Shaping a minibinder for an archaeal GINS protein

The starting design is a 64-residue minibinder that lays two helices against a DNA replication complex GINS family protein from a Nitrososphaerales archaeon. Every structure and binding outcome here is computed rather than measured.

Target: MSKLDKELSIVGFLKDYEAGFLLMPVKVIIKQDLPRIDVGSVNLPEVHEGDVIEVPRWVADIMVKMGFAEIQEESIDLDLFKALSREKMQDPSQISTLKGDFYPRMKIQIKSMKSMMERDESLKEAYEKFSSSAYDLIALRMSKLLYLAGSSSLSPDLERKIAPEEKVLFEIIRSTIEDWRKAILEVE

Starting binder: METKTKKFPKSLVEIFKDSIEFLLDDGYEIEPEETDKDEEDDLEKYLKAGEEFAKYVEKYLKKR

Backbone model:
């Protein structure tokens, strides 16, 4: 990837990751016996009630809607609370680990709570609290990512800690800073 | 034509509503189809329709 990819925007990358969320694996617990199902690239083994399998999220969403499975993951409310608490407790120069599917899950919840609040004003306080916590987490992690992008390249350790959306941001910021430095110090 | 109307079962469109926006940005139009009661219980038919949608997502991501 070079600086020549000027048509590419971070918003375009983030929309791609939103769409890519449907392709990410998730664990489901089977609620009803199912026969083997092979549909193109989707290969579901024969399963029984209580089995845990891993499927793409779009498959899981269909199975949940139809009553065949239940998604096994921690609630995004609890994940946000834990993430914000960890990030506040970390040294300002260090960033904590965030789950790779965190931002799509958070966005879905914000949209859902906003929709529900528009029909029931008693839910406004919960929506505002969740949104405020999400904003606080983003602001704190952004501050740390900006510092790190100015001082280092993306190490394997850092890559494991940040979400894919943050990796995109980090690389763009770092590349921009490097181009700026080169222009200031060199003829190009 | 990758800009033509795409037809999906109505309940499938509801499941993917938050993700369908990228197709609209790429020029597709989504036409929900009503389904019979018998079709609402057919997991294999819904997975087939969903795979067509997922293939669009994969193809779209590769274009970028």
């Amino acid at each position: 990837m070079s600086k020549l990819d000027k048509e590419l925007s971070i918003v375009g990358f983030l929309k791609d990751y939103e769409a890519g969320f449907l392709l990410m694996p998730v664990k489901v617990i089977i609620k009803q016996d199912l026969p083997r199902i092979d549909v193109g690239s989707v290969n579901l083994p024969e399963v029984h009630e209580g089995d845990v399998i891993e499927v793409p999220r779009w498959v899981a969403d269909i199975m949940v809607k139809m009553g065949f499975a239940e998604i096994q993951e921690e609630s995004i409310d609890l994940d946000l609370f834990k993430a914000l608490s960890r990030e506040k407790m970390q040294d300002p120069s260090q960033i904590s680990t965030l789950k790779g599917d965190f931002y799509p899950r958070m966005k879905i919840q914000i949209k859902s709570m906003k929709s529900m609040m528009e029909r029931d004003e008693s839910l406004k306080e919960a929506y505002e609290k969740f949104s405020s916590s999400a904003y606080d987490l983003i602001a704190l992690r952004m501050s740390k990512l900006l510092y790190l992008a100015g001082s280092s390249s993306l190490s394997p350790d850092l890559e494991r800690k940040i979400a894919p959306e943050e990796k995109v941001l980090f690389e763009i910021i770092r590349s921009t800073i490097e181009d700026w430095r080169k222009a200031i110090l060199e003829v190009e | 034509m990758e800009t033509k109307t795409k037809k999906f079962p109505k309940s499938l469109v509801e499941i993917f509503k938050d993700s369908i926006e990228f197709l609209l940005d790429d020029g597709y139009e989504i036409e929900p189809e009503e389904t019979d009661k018998d079709e609402e219980d057919d997991l294999e038919k819904y997975l087939k329709a969903g795979e067509e949608f997922a293939k669009y997502v994969e193809k779209y991501l590769k274009k970028r």

The binder's first helix rests on target A19, L22, W58 and I62. Its second runs from a hydrophobic patch around target I37 and M66, past W58, to L23 and D16. Mutations are always in the binder, and each variant is compared with the template, the best design so far.

We begin with S19P+F22I. The serine lies against target L22, the phenylalanine against target A19. With these mutations, binding would probably improve, and the variant becomes the template. P19 keeps the serine's contact, I22 covers target E18 as well as A19, and binder Y60 settles against target D16. Compact nonpolar side chains may suit this surface, though neither mutation can be credited alone.

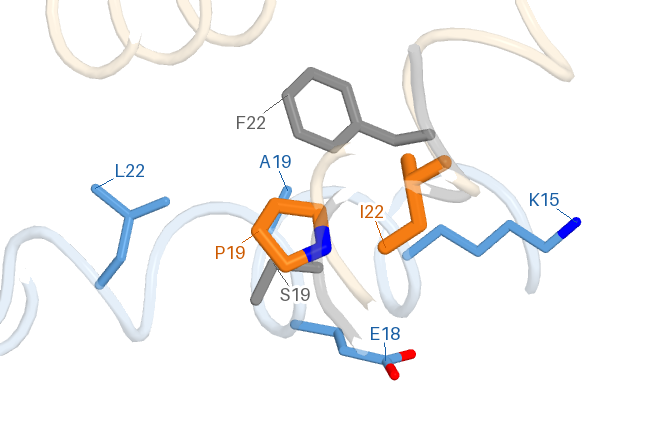
S19P+F22I near target K15, E18, A19 and L22, with old side chains gray, new ones orange and target residues blue. These views use one predicted model apiece and draw its polar contacts as dashes; the text follows the consensus of the predictions, so the two can differ.

The binder is next changed by D41S+L61K. D41 grazes target M66, and L61 packs against target D16. What follows is a large predicted impairment, with no reliable pose. Lysine might seem a natural partner for aspartate, but the leucine's packing could matter more.

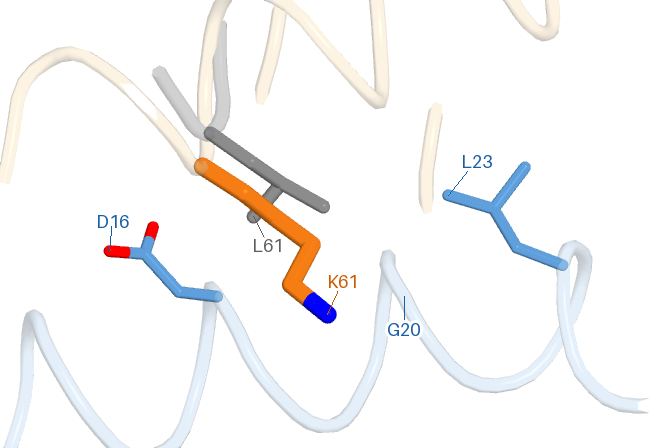
L61K beside target D16, G20 and L23.

In F16I+Y60H, the phenylalanine touches target L22, W58 and I62, while the tyrosine packs on and hydrogen-bonds to target D16. Predicted affinity decreases. I16 retains only L22, H60 hardly reaches D16, and binder L47 loses target I62. Both smaller side chains seem to fall short of their partners.

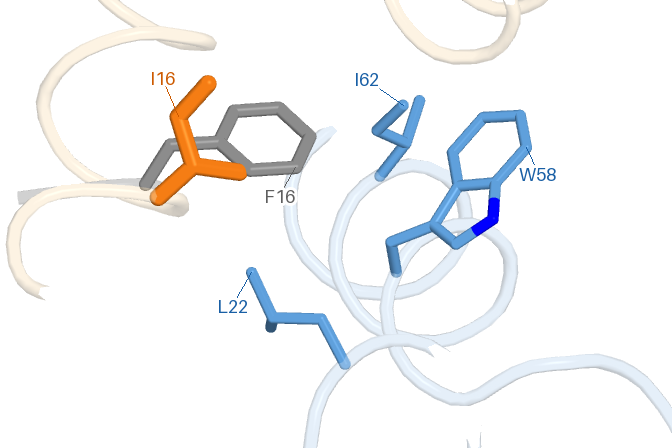
F16I with target L22, W58 and I62.

Consider D42E+E58P, where D42 brushes target M66 and E58 leans on target L23. Binding would probably be severely compromised, and no dependable complex emerges. Proline lacks a backbone NH and may disrupt the second helix, although it was accepted at position 19 in the first.

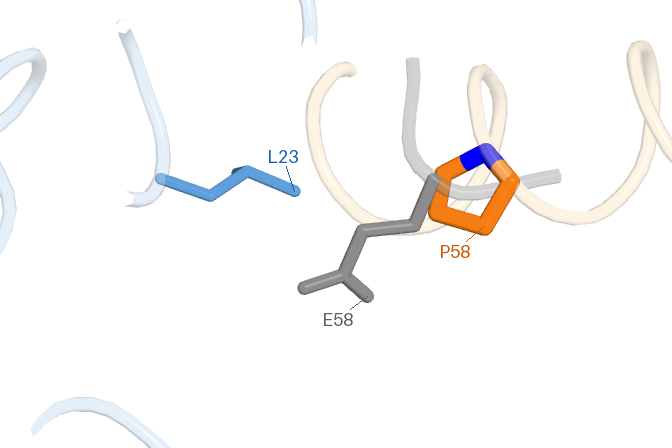
E58P next to target L23.

L43K+E51L alters two well-connected residues. L43 nestles among target L34, I37, M66 and F68; E51 packs on target G40 and W58 and hydrogen-bonds to S41, including its backbone. The expected result is a major impairment, with the binder's placement left uncertain. Burying a charge in the hydrophobic patch is a plausible cause, and leucine also forfeits the hydrogen bonds.

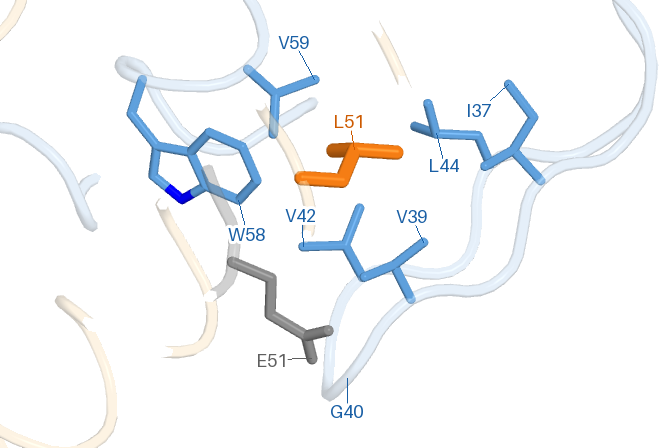
E51L amid target V39, G40, V42 and W58.

F16V+E51I again replaces the ring touching target L22, W58 and I62 and the glutamate bonded to target S41. Modelled affinity falls sharply, and no trustworthy pose is found. Valine may be too small at 16, and a branched side chain may fit poorly at 51.

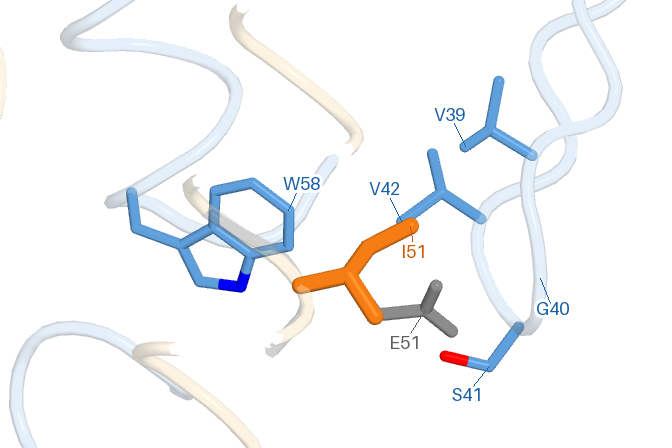
E51I near target G40, S41 and W58.

L43V+A54R shortens the leucine in the hydrophobic patch and enlarges an alanine resting on target W58. Binding would probably suffer. V43 holds target M66 and F68 but lets go of L34 and I37. R54 adds packing on target L23 and a hydrogen bond to S41, while binder E51 loses target W58. The underfilled patch may outweigh the arginine's gains.

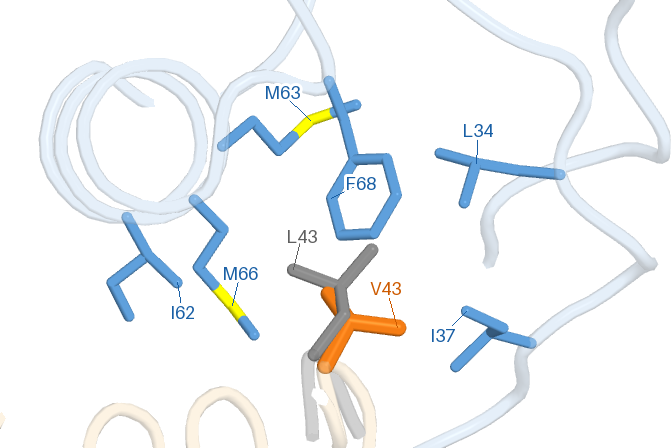
L43V facing target L34, I37, M66 and F68.

Now the binder takes D18I+K45Y. D18 forms a salt bridge with target K111 but sits near the like charge of target E18; K45 has no steady partner. The predicted consequence is enhancement, and this becomes the template. I18 packs on target E18 and A19, while Y45 also makes no lasting contact. Trading repulsion for packing is the likelier explanation, even though binder F16 and F53 lose target L22, and binder L47 loses target I62.

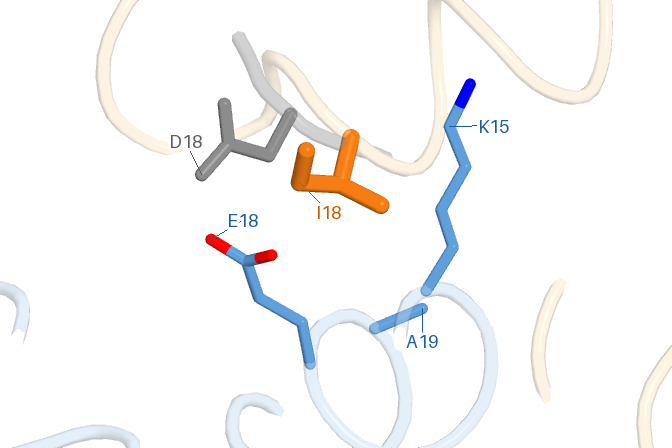
D18I near target K15, E18 and A19, with the old binder laid onto the new pose.

E21S+A54L replaces a glutamate salt-bridged to target K15 and the alanine on target W58. Predicted affinity drops steeply. S21 merely skims target K111, and L54 gains nothing beyond W58. Binder I18 loses target E18 and A19, and binder V57 loses target L23. The missing salt bridge or an awkward leucine could be unsettling the fit.

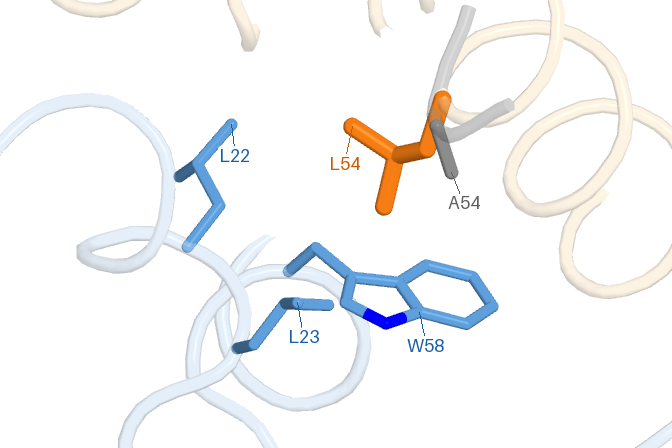
A54L by target L22, L23 and W58, with the old binder superimposed on the new pose.

Take E51A+R64K. E51 bonds to target S41 and touches W58; R64 packs on target F13 and D16, forming a salt bridge with the latter. Binding would probably be about the same, so the template stays. A51 still touches W58, K64 keeps the salt bridge and meets target E7, and binder L47 regains target I62. The hydrogen bonds to S41 thus appear dispensable, at least here.

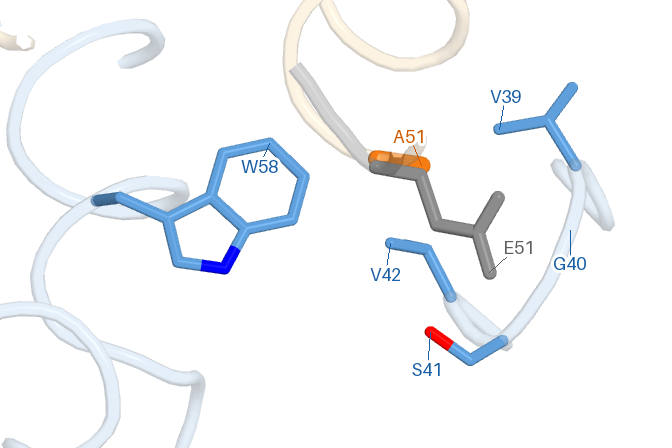
E51A alongside target G40, S41 and W58.

L12M+I15R changes a leucine on target I62 and an isoleucine on target D61 and I62. A heavy loss of binding is predicted, without a credible docked structure. Arginine could pair with D61, but may be a poor cover for nonpolar I62; methionine's share is unknown.

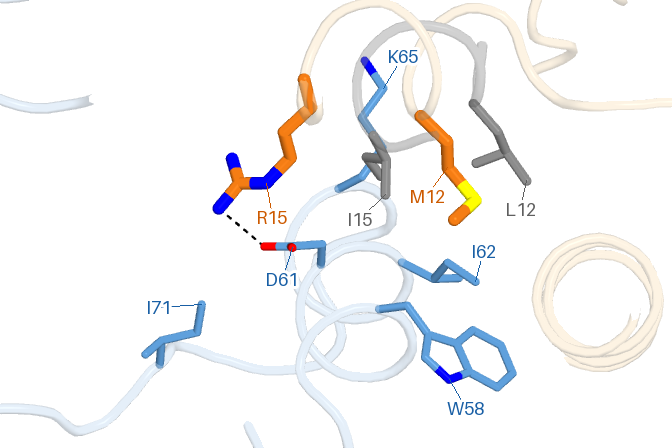
L12M+I15R with target W58, D61, I62 and K65.

E51D+R64K revisits the residues that engage target S41 and D16. Computed affinity decreases. D51 keeps the hydrogen bonds and adds target V42, but K64 loses the salt bridge, and binder I18 and P19 slip off target A19 and L22, respectively. Since E51A+R64K was neutral, the difference lies with aspartate, whose shorter reach may pull the binder out of position.

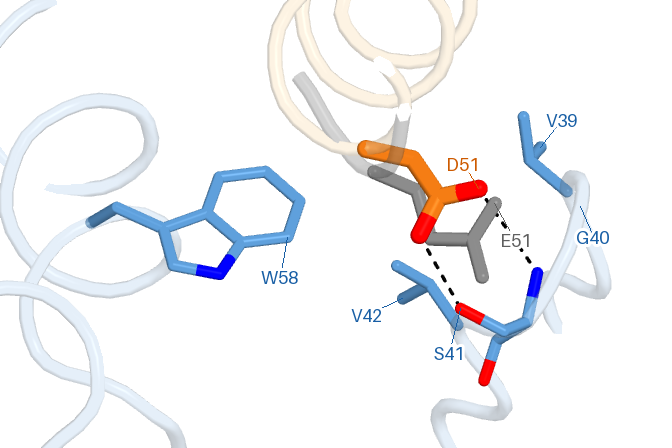
E51D near target S41, V42 and W58.

In D25T+K48H, the aspartate barely meets target K15 and the lysine lies on target V39. Binding would probably be much weaker. T25 has no steady partner, and H48 still lies on V39. These small contact changes do not explain so large an effect.

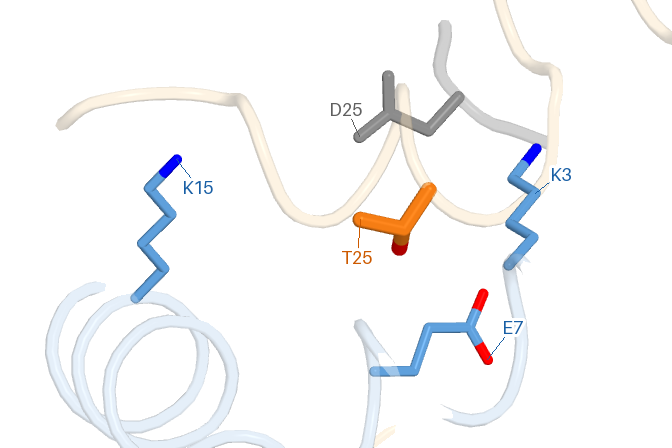
D25T with target K3, E7 and K15.

V57F+L61K changes a valine on target A19 and L23 and the leucine on target D16. Severe impairment is predicted, with no well-defined pose. Phenylalanine may crowd its site, but L61K has now appeared in two such variants, which casts suspicion on the lysine.

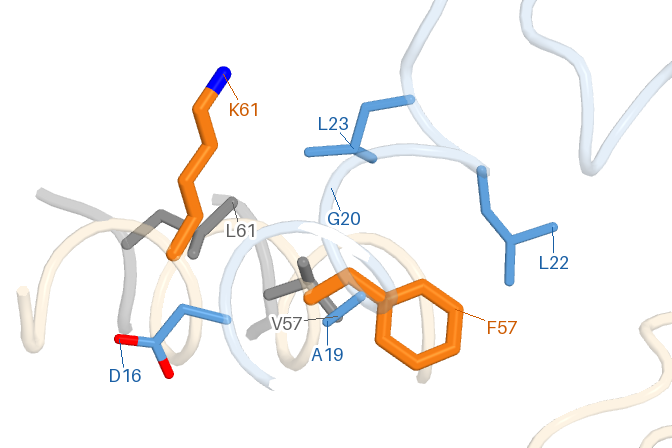
V57F+L61K against target D16, A19, G20 and L23.

E40K+A54Y replaces a glutamate at the fringe of target M66 and the alanine on target W58. Predicted affinity increases greatly, giving a new template. K40 remains marginal, whereas Y54 spans target L22, L23 and W58. Binder I18, L47 and L61 pick up target L22, I62 and A19, respectively, although binder F16 and L47 leave target W58, and binder P19 leaves target L22. The broad ring probably fills this hollow better than leucine or arginine, though none was tested alone.

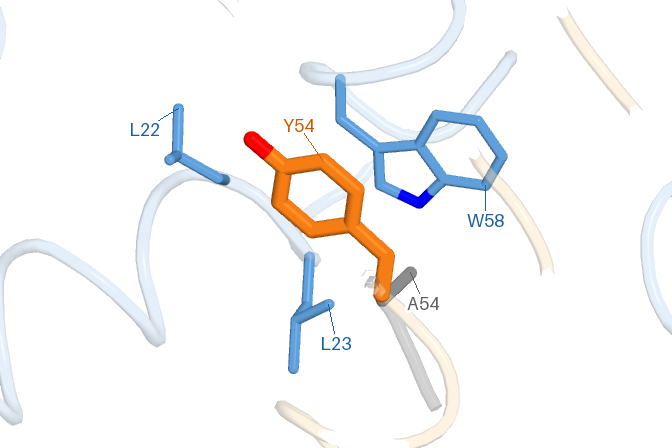
A54Y with target L22, L23 and W58.

The best design overall carries D18I+S19P+F22I+E40K+K45Y+A54Y. It is predicted to bind far better than the start, with a confidently modelled interface.

Final binder: METKTKKFPKSLVEIFKIPIEILLDDGYEIEPEETDKDEKDDLEYYLKAGEEFYKYVEKYLKKR

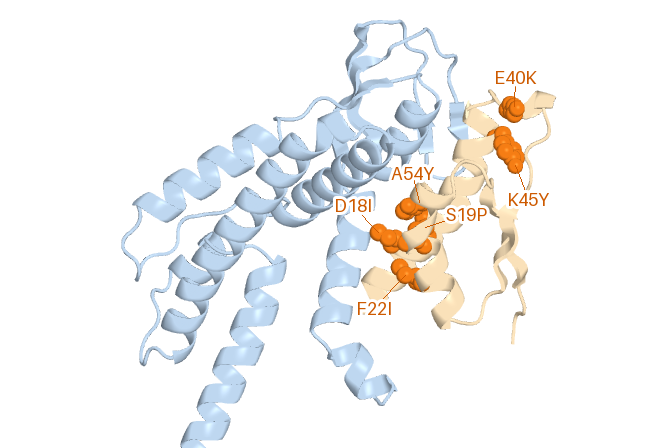
The final complex, with the target pale blue, the binder pale orange and side chains that differ from the start as orange spheres.

For this target, the predictions favor nonpolar coverage along both binder helices. That means leucine at 43 for the patch around target I37 and M66, tyrosine at 54 across target L22, L23 and W58, isoleucine at 18 by target E18 and A19, and L12, I15 and L47 around target I62. They also favor keeping binder F16, E21 and V57, with binder Y60, L61 and R64 near target D16. Position 51 appears to accept glutamate or alanine more readily than aspartate, leucine or isoleucine. With the caution that all mutations came in pairs, they disfavor positive charge at 15, 43 or 61, smaller side chains at 16 or 43, and proline at 58.